User: My target is a DUF192 domain-containing protein from Verrucomicrobiota: MNKLLRHIILFLAVLLSACDDKTRNKNDGPKTRFSIQVGDKTVQARITCTEKERQRGLMHVKSMPENEGMLFLARKPEKHGFWMKNTLIPLDIGYFCSDGLLREVHPMYPRNLDSVHSLRDDIRYALEMNQGWFQQNGIIPGARLGLDSVADAIRRRGYSPNLWID

My starting nanobody, numbered sequentially along the chain, is: DVQLVESGGGLVQPGGSLRLSCAASGDTSNIFGMGWYRQAPGKQRELVATIWDDGDTDYADSVKGRFTISRDNAKNTVYLQMNSLRPEDTAVYYCNADKLGPTGETVEYWGQGTLVTVSS

How does it sit?

Expert: Every structure and outcome here is a prediction, with no measured affinity behind it. The binder's Phe32, Trp52 and Leu100 pack around a target helix spanning Glu51 to Arg56, with Trp52 also reaching the target's Met59 and His60. The binder's acidic side chains form salt bridges with the target's Lys31, Lys52, Arg56, Lys62 and Lys85, while CDR3 hydrogen-bonds to the target's Gln55.

User: Would you expect G104S+T106D to help the binder engage the target?

Expert: No, it should severely hinder engagement. In the starting design, both CDR3 residues hydrogen-bond to the target's Gln55, and Thr106 also rests against the target's Trp83. The variant has no reliable pose. Lost glycine flexibility or a charge beside Trp83 could be responsible.

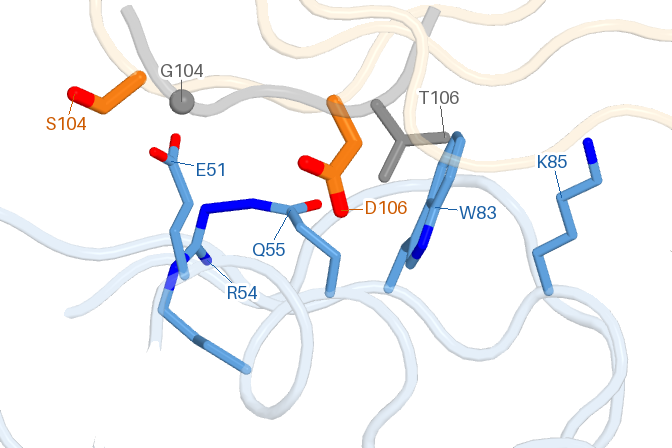
G104S+T106D near the target's Gln55 and Trp83, with old side chains gray, new ones orange and target residues blue. Here and below, any dashes link polar atoms that lie close in one sampled model; the discussion ignores those that don't recur across predictions.

User: Does L100H make the binder less sticky?

Expert: Yes, it is predicted to be far less sticky. Leu100 in CDR3 lies against the target's Glu51, Lys52 and Gln55. With histidine, no convincing complex emerges, perhaps because a rigid, polar ring fits poorly against the hydrocarbon portions of those side chains.

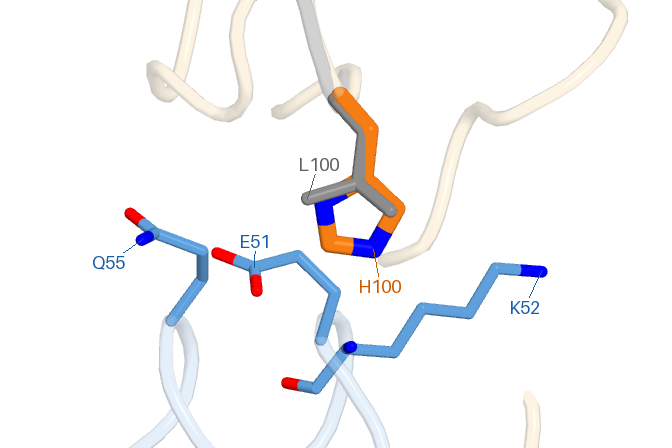
L100H overlaid on the earlier pose, beside the target's Glu51, Lys52 and Gln55.

User: What happens to binding with D98L+L100V?

Expert: It likely goes up, and this becomes the current lead. In CDR3, Leu98 gives up aspartate's salt bridge to the target's Lys85 and only grazes the target's Met59 and Asn86. Val100 keeps leucine's packing partners, and the binder's Phe32 gains contact with the target's Arg56. The smaller valine may let the helix settle closer, but neither mutation can take the credit alone.

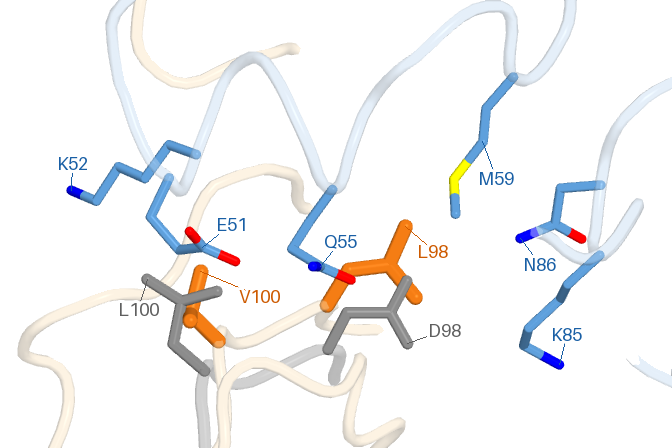
D98L+L100V with the target's Glu51, Lys52, Gln55, Met59, Lys85 and Asn86.

User: Predict the effect of D53R on complex formation.

Expert: Complex formation is predicted to be strongly disfavored. Asp53 in CDR2 forms a salt bridge with the target's Lys52, whereas the arginine variant finds no dependable placement. Reversing the charge probably turns attraction into repulsion.

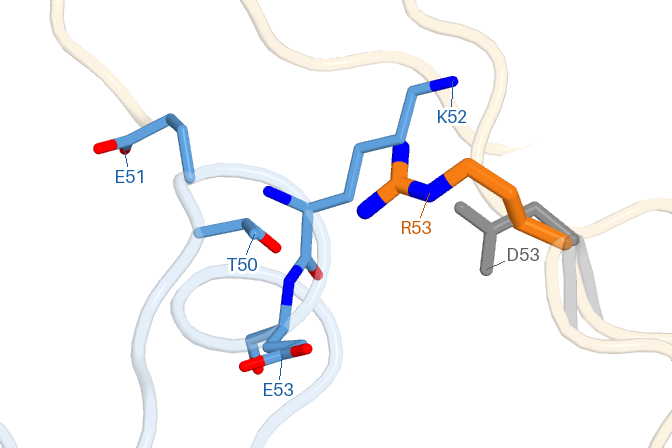
D53R superimposed on the earlier pose, near the target's Lys52 and Glu53.

User: Is binding enhanced by G104D?

Expert: Yes, predicted binding is enhanced, so the lead takes on Asp104. This CDR3 position keeps its backbone hydrogen bond to the target's Gln55 and now packs against the target's Glu51. That brings like charges together, so the contacts do not fully explain the gain, though the added packing may help.

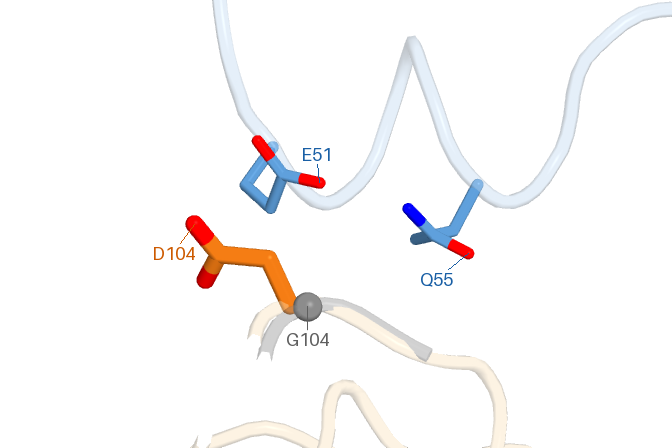
G104D beside the target's Glu51 and Gln55.

User: Would W52V make the binder better?

Expert: Probably not; it looks far worse. The broad ring of Trp52 in CDR2 covers the target's Arg56, Met59 and His60. Valine yields no trustworthy pose, presumably because it is too small to span that patch.

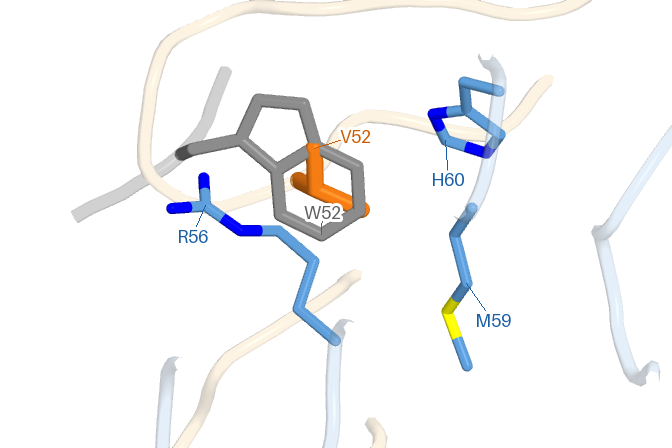
W52V facing the target's Arg56, Met59 and His60.

User: Would you expect S29Q to help engagement?

Expert: No, predicted engagement is about the same, and the lead keeps serine. Ser29 in CDR1 makes a backbone hydrogen bond to the target's Lys52, while Gln29 merely brushes that residue. The bond apparently contributes little.

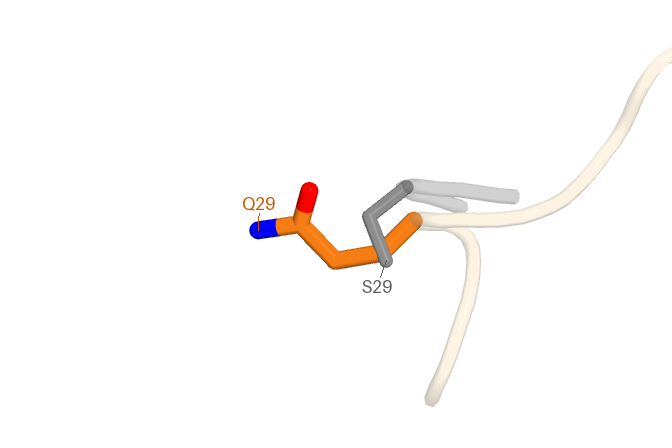
S29Q, with no target residue close enough to be drawn.

User: With E108Q, does the binder become less sticky?

Expert: Yes, much less sticky in the prediction. Glu108 in CDR3 forms a salt bridge with the target's Lys85. Glutamine has nearly the same shape but no charge, and it leaves the pose uncertain, suggesting that the charge is what matters.

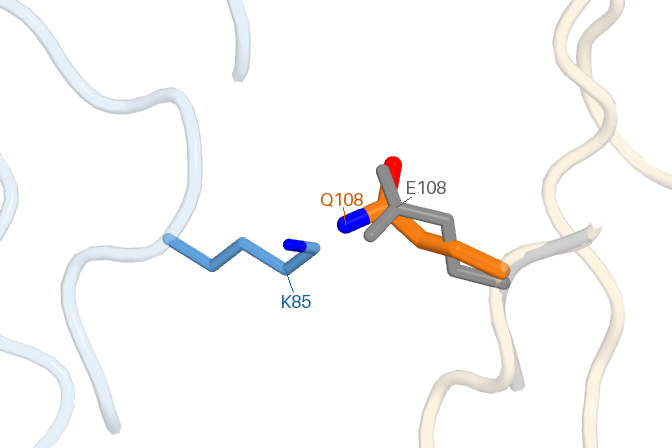
E108Q laid over the earlier pose, next to the target's Lys85.

User: What happens to binding in the W52D variant?

Expert: It likely drops sharply. Aspartate might in principle pair with the target's Arg56, but it removes the ring covering that residue, Met59 and His60, and no credible complex results. Together with valine, this suggests the position needs a large packing surface.

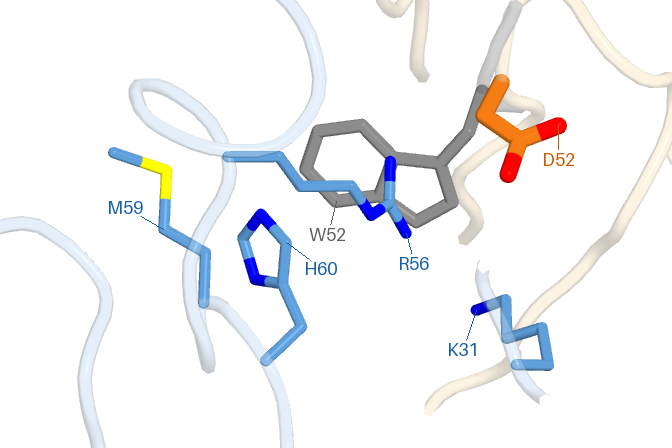
W52D with the target's Lys31, Arg56, Met59 and His60.

User: How should E108D affect complex formation?

Expert: Complex formation is predicted to be favored, and Asp108 joins the lead. The salt bridge to the target's Lys85 survives, and the binder's Thr106 now packs against that lysine too. The shorter acid may draw the loop closer while retaining the charge that glutamine lacks.

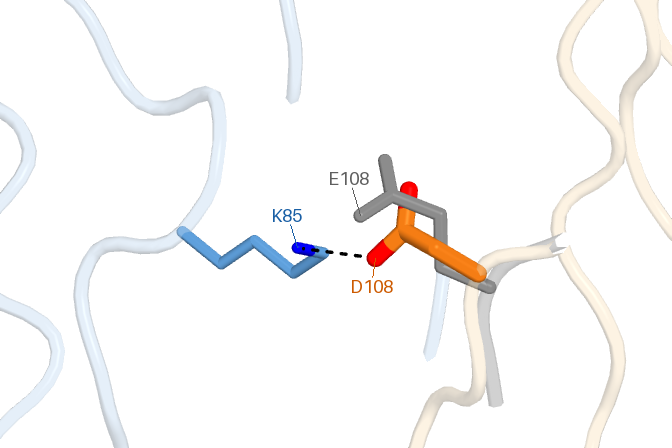
E108D beside the target's Lys85.

User: Does L98P enhance binding?

Expert: No, predicted binding is greatly diminished. Leu98 only skims the target's Met59, Lys85 and Asn86, yet with proline the binder has no well-defined placement. Such light contacts hardly explain the loss. Proline, which restricts the backbone and lacks an amide hydrogen, may distort the base of CDR3.

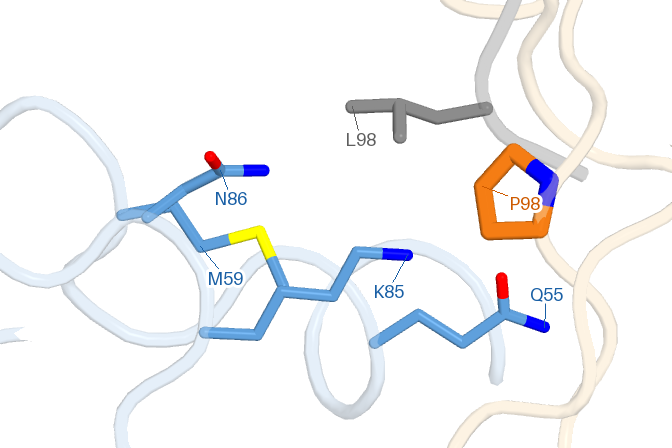
L98P near the target's Gln55, Met59, Lys85 and Asn86.

User: Would D53N+T106F make the binder better?

Expert: Probably not; it looks much worse, with no reliable docking. Asparagine removes the charge that pairs Asp53 with the target's Lys52. Phenylalanine replaces Thr106, which hydrogen-bonds to the target's Gln55 and packs against Lys85, with a bulky ring lacking a hydroxyl. Either change could account for the loss.

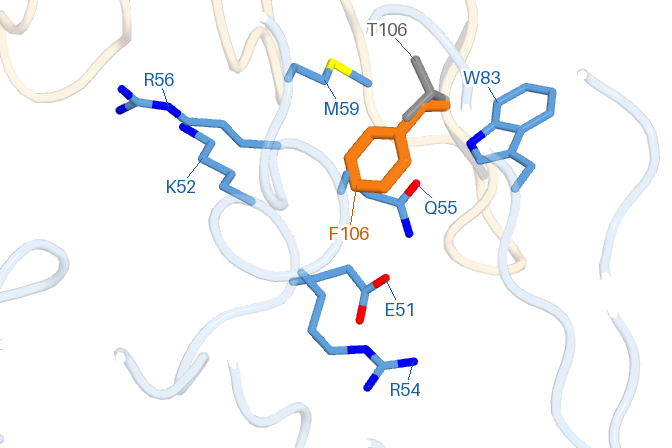
T106F overlaid on the earlier pose, among target residues including Gln55 and Trp83.

User: Would you expect F32W+D54N to help engagement?

Expert: No, it should hinder engagement badly. Phe32 in CDR1 nestles against the target's Lys52, Gln55 and Arg56, and Asp54 in CDR2 forms a salt bridge with that arginine. The variant gives no convincing pose. Tryptophan may crowd the helix and asparagine lacks the charge, but their effects cannot be separated.

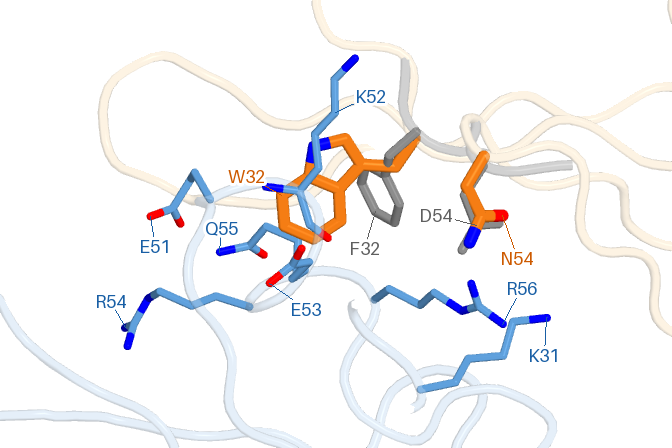
F32W+D54N placed on the earlier pose, near the target's Lys52, Gln55 and Arg56.

User: Does L98Y+D104G make the binder less sticky?

Expert: Yes, it is predicted to be less sticky, so the lead stands. Tyr98 trades leucine's light contacts for a hydrogen bond to the target's His60. Gly104 keeps the backbone bond to the target's Gln55 but loses the packing against Glu51. Undoing the helpful G104D may explain the decline, although tyrosine's own effect is unknown.

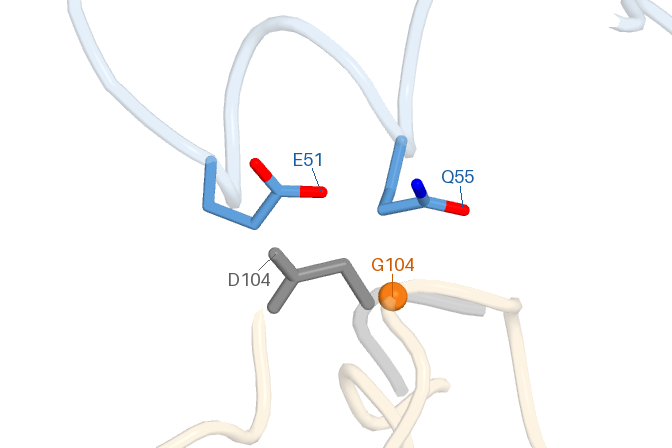
D104G beside the target's Glu51 and Gln55.

User: What happens to binding with N30E+D54E+E105H?

Expert: It likely goes up, making this the current lead. Glu30 in CDR1 only grazes the target's Lys52, as asparagine does. Glu54 keeps the salt bridge to the target's Arg56 and reaches Pro30, though it also approaches the like-charged Glu53. In CDR3, Glu105 just brushes the target's Gln55, whereas His105 packs against Trp83 and hydrogen-bonds to Ser115.

The loop's other contacts shift too. The binder's Gly101 gains a backbone bond to the target's Gln55, while Asp104 and Thr106 lose theirs, and Asp104 stops packing against the target's Glu51. The histidine contacts are a plausible source of the gain, but no mutation is isolated.

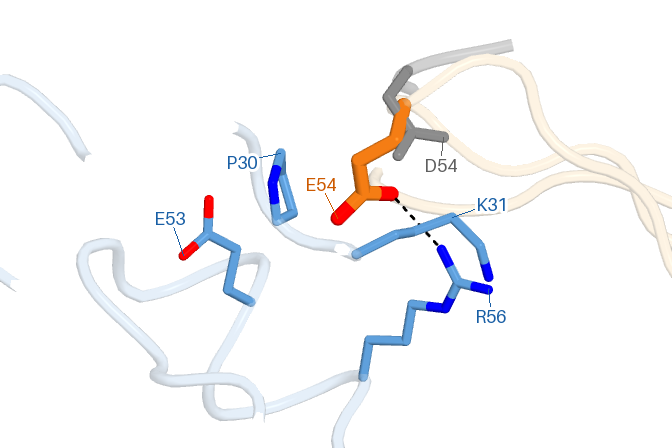
D54E with the target's Pro30, Lys31, Glu53 and Arg56.

User: Which design is best overall?

Expert: This latest lead, carrying N30E+D54E+D98L+L100V+G104D+E105H+E108D. It is predicted to bind far better than the start, with a confidently modelled interface in which Asp104 forms a salt bridge to the target's Arg54.

Its sequence is: DVQLVESGGGLVQPGGSLRLSCAASGDTSEIFGMGWYRQAPGKQRELVATIWDEGDTDYADSVKGRFTISRDNAKNTVYLQMNSLRPEDTAVYYCNALKVGPTDHTVDYWGQGTLVTVSS

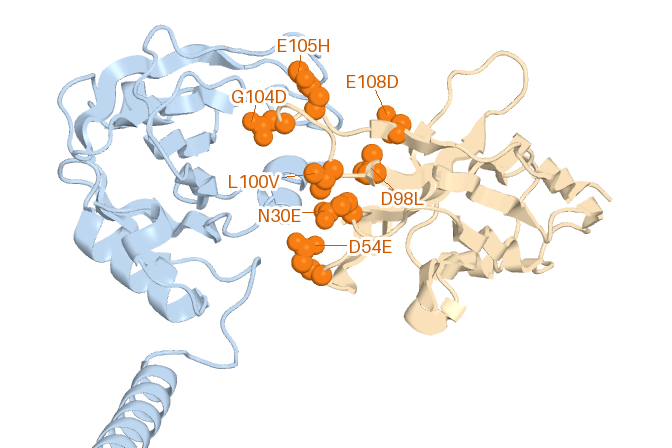
The final complex, with the target pale blue, the binder pale orange and side chains that differ from the start as orange spheres.

User: What does this target want from a binder?

Expert: The predictions favor nonpolar packing around the target's helix, flanked by acids that meet its basic residues. On the binder, that means a broad aromatic at Trp52, an acid at 53 for the target's Lys52, and an acid at 108, preferably aspartate, for the target's Lys85. Aspartate is also favored over glycine at 104.

With less certainty, since their support comes from combined mutations, the predictions favor Phe32 and Val100 against the helix, an acid at 54 for the target's Arg56, His105 against the target's Trp83, and Thr106 hydrogen-bonding to the target's Gln55.

They argue against small residues at 52, a positive charge at 53, a neutral amide at 108, histidine at 100 and proline at 98.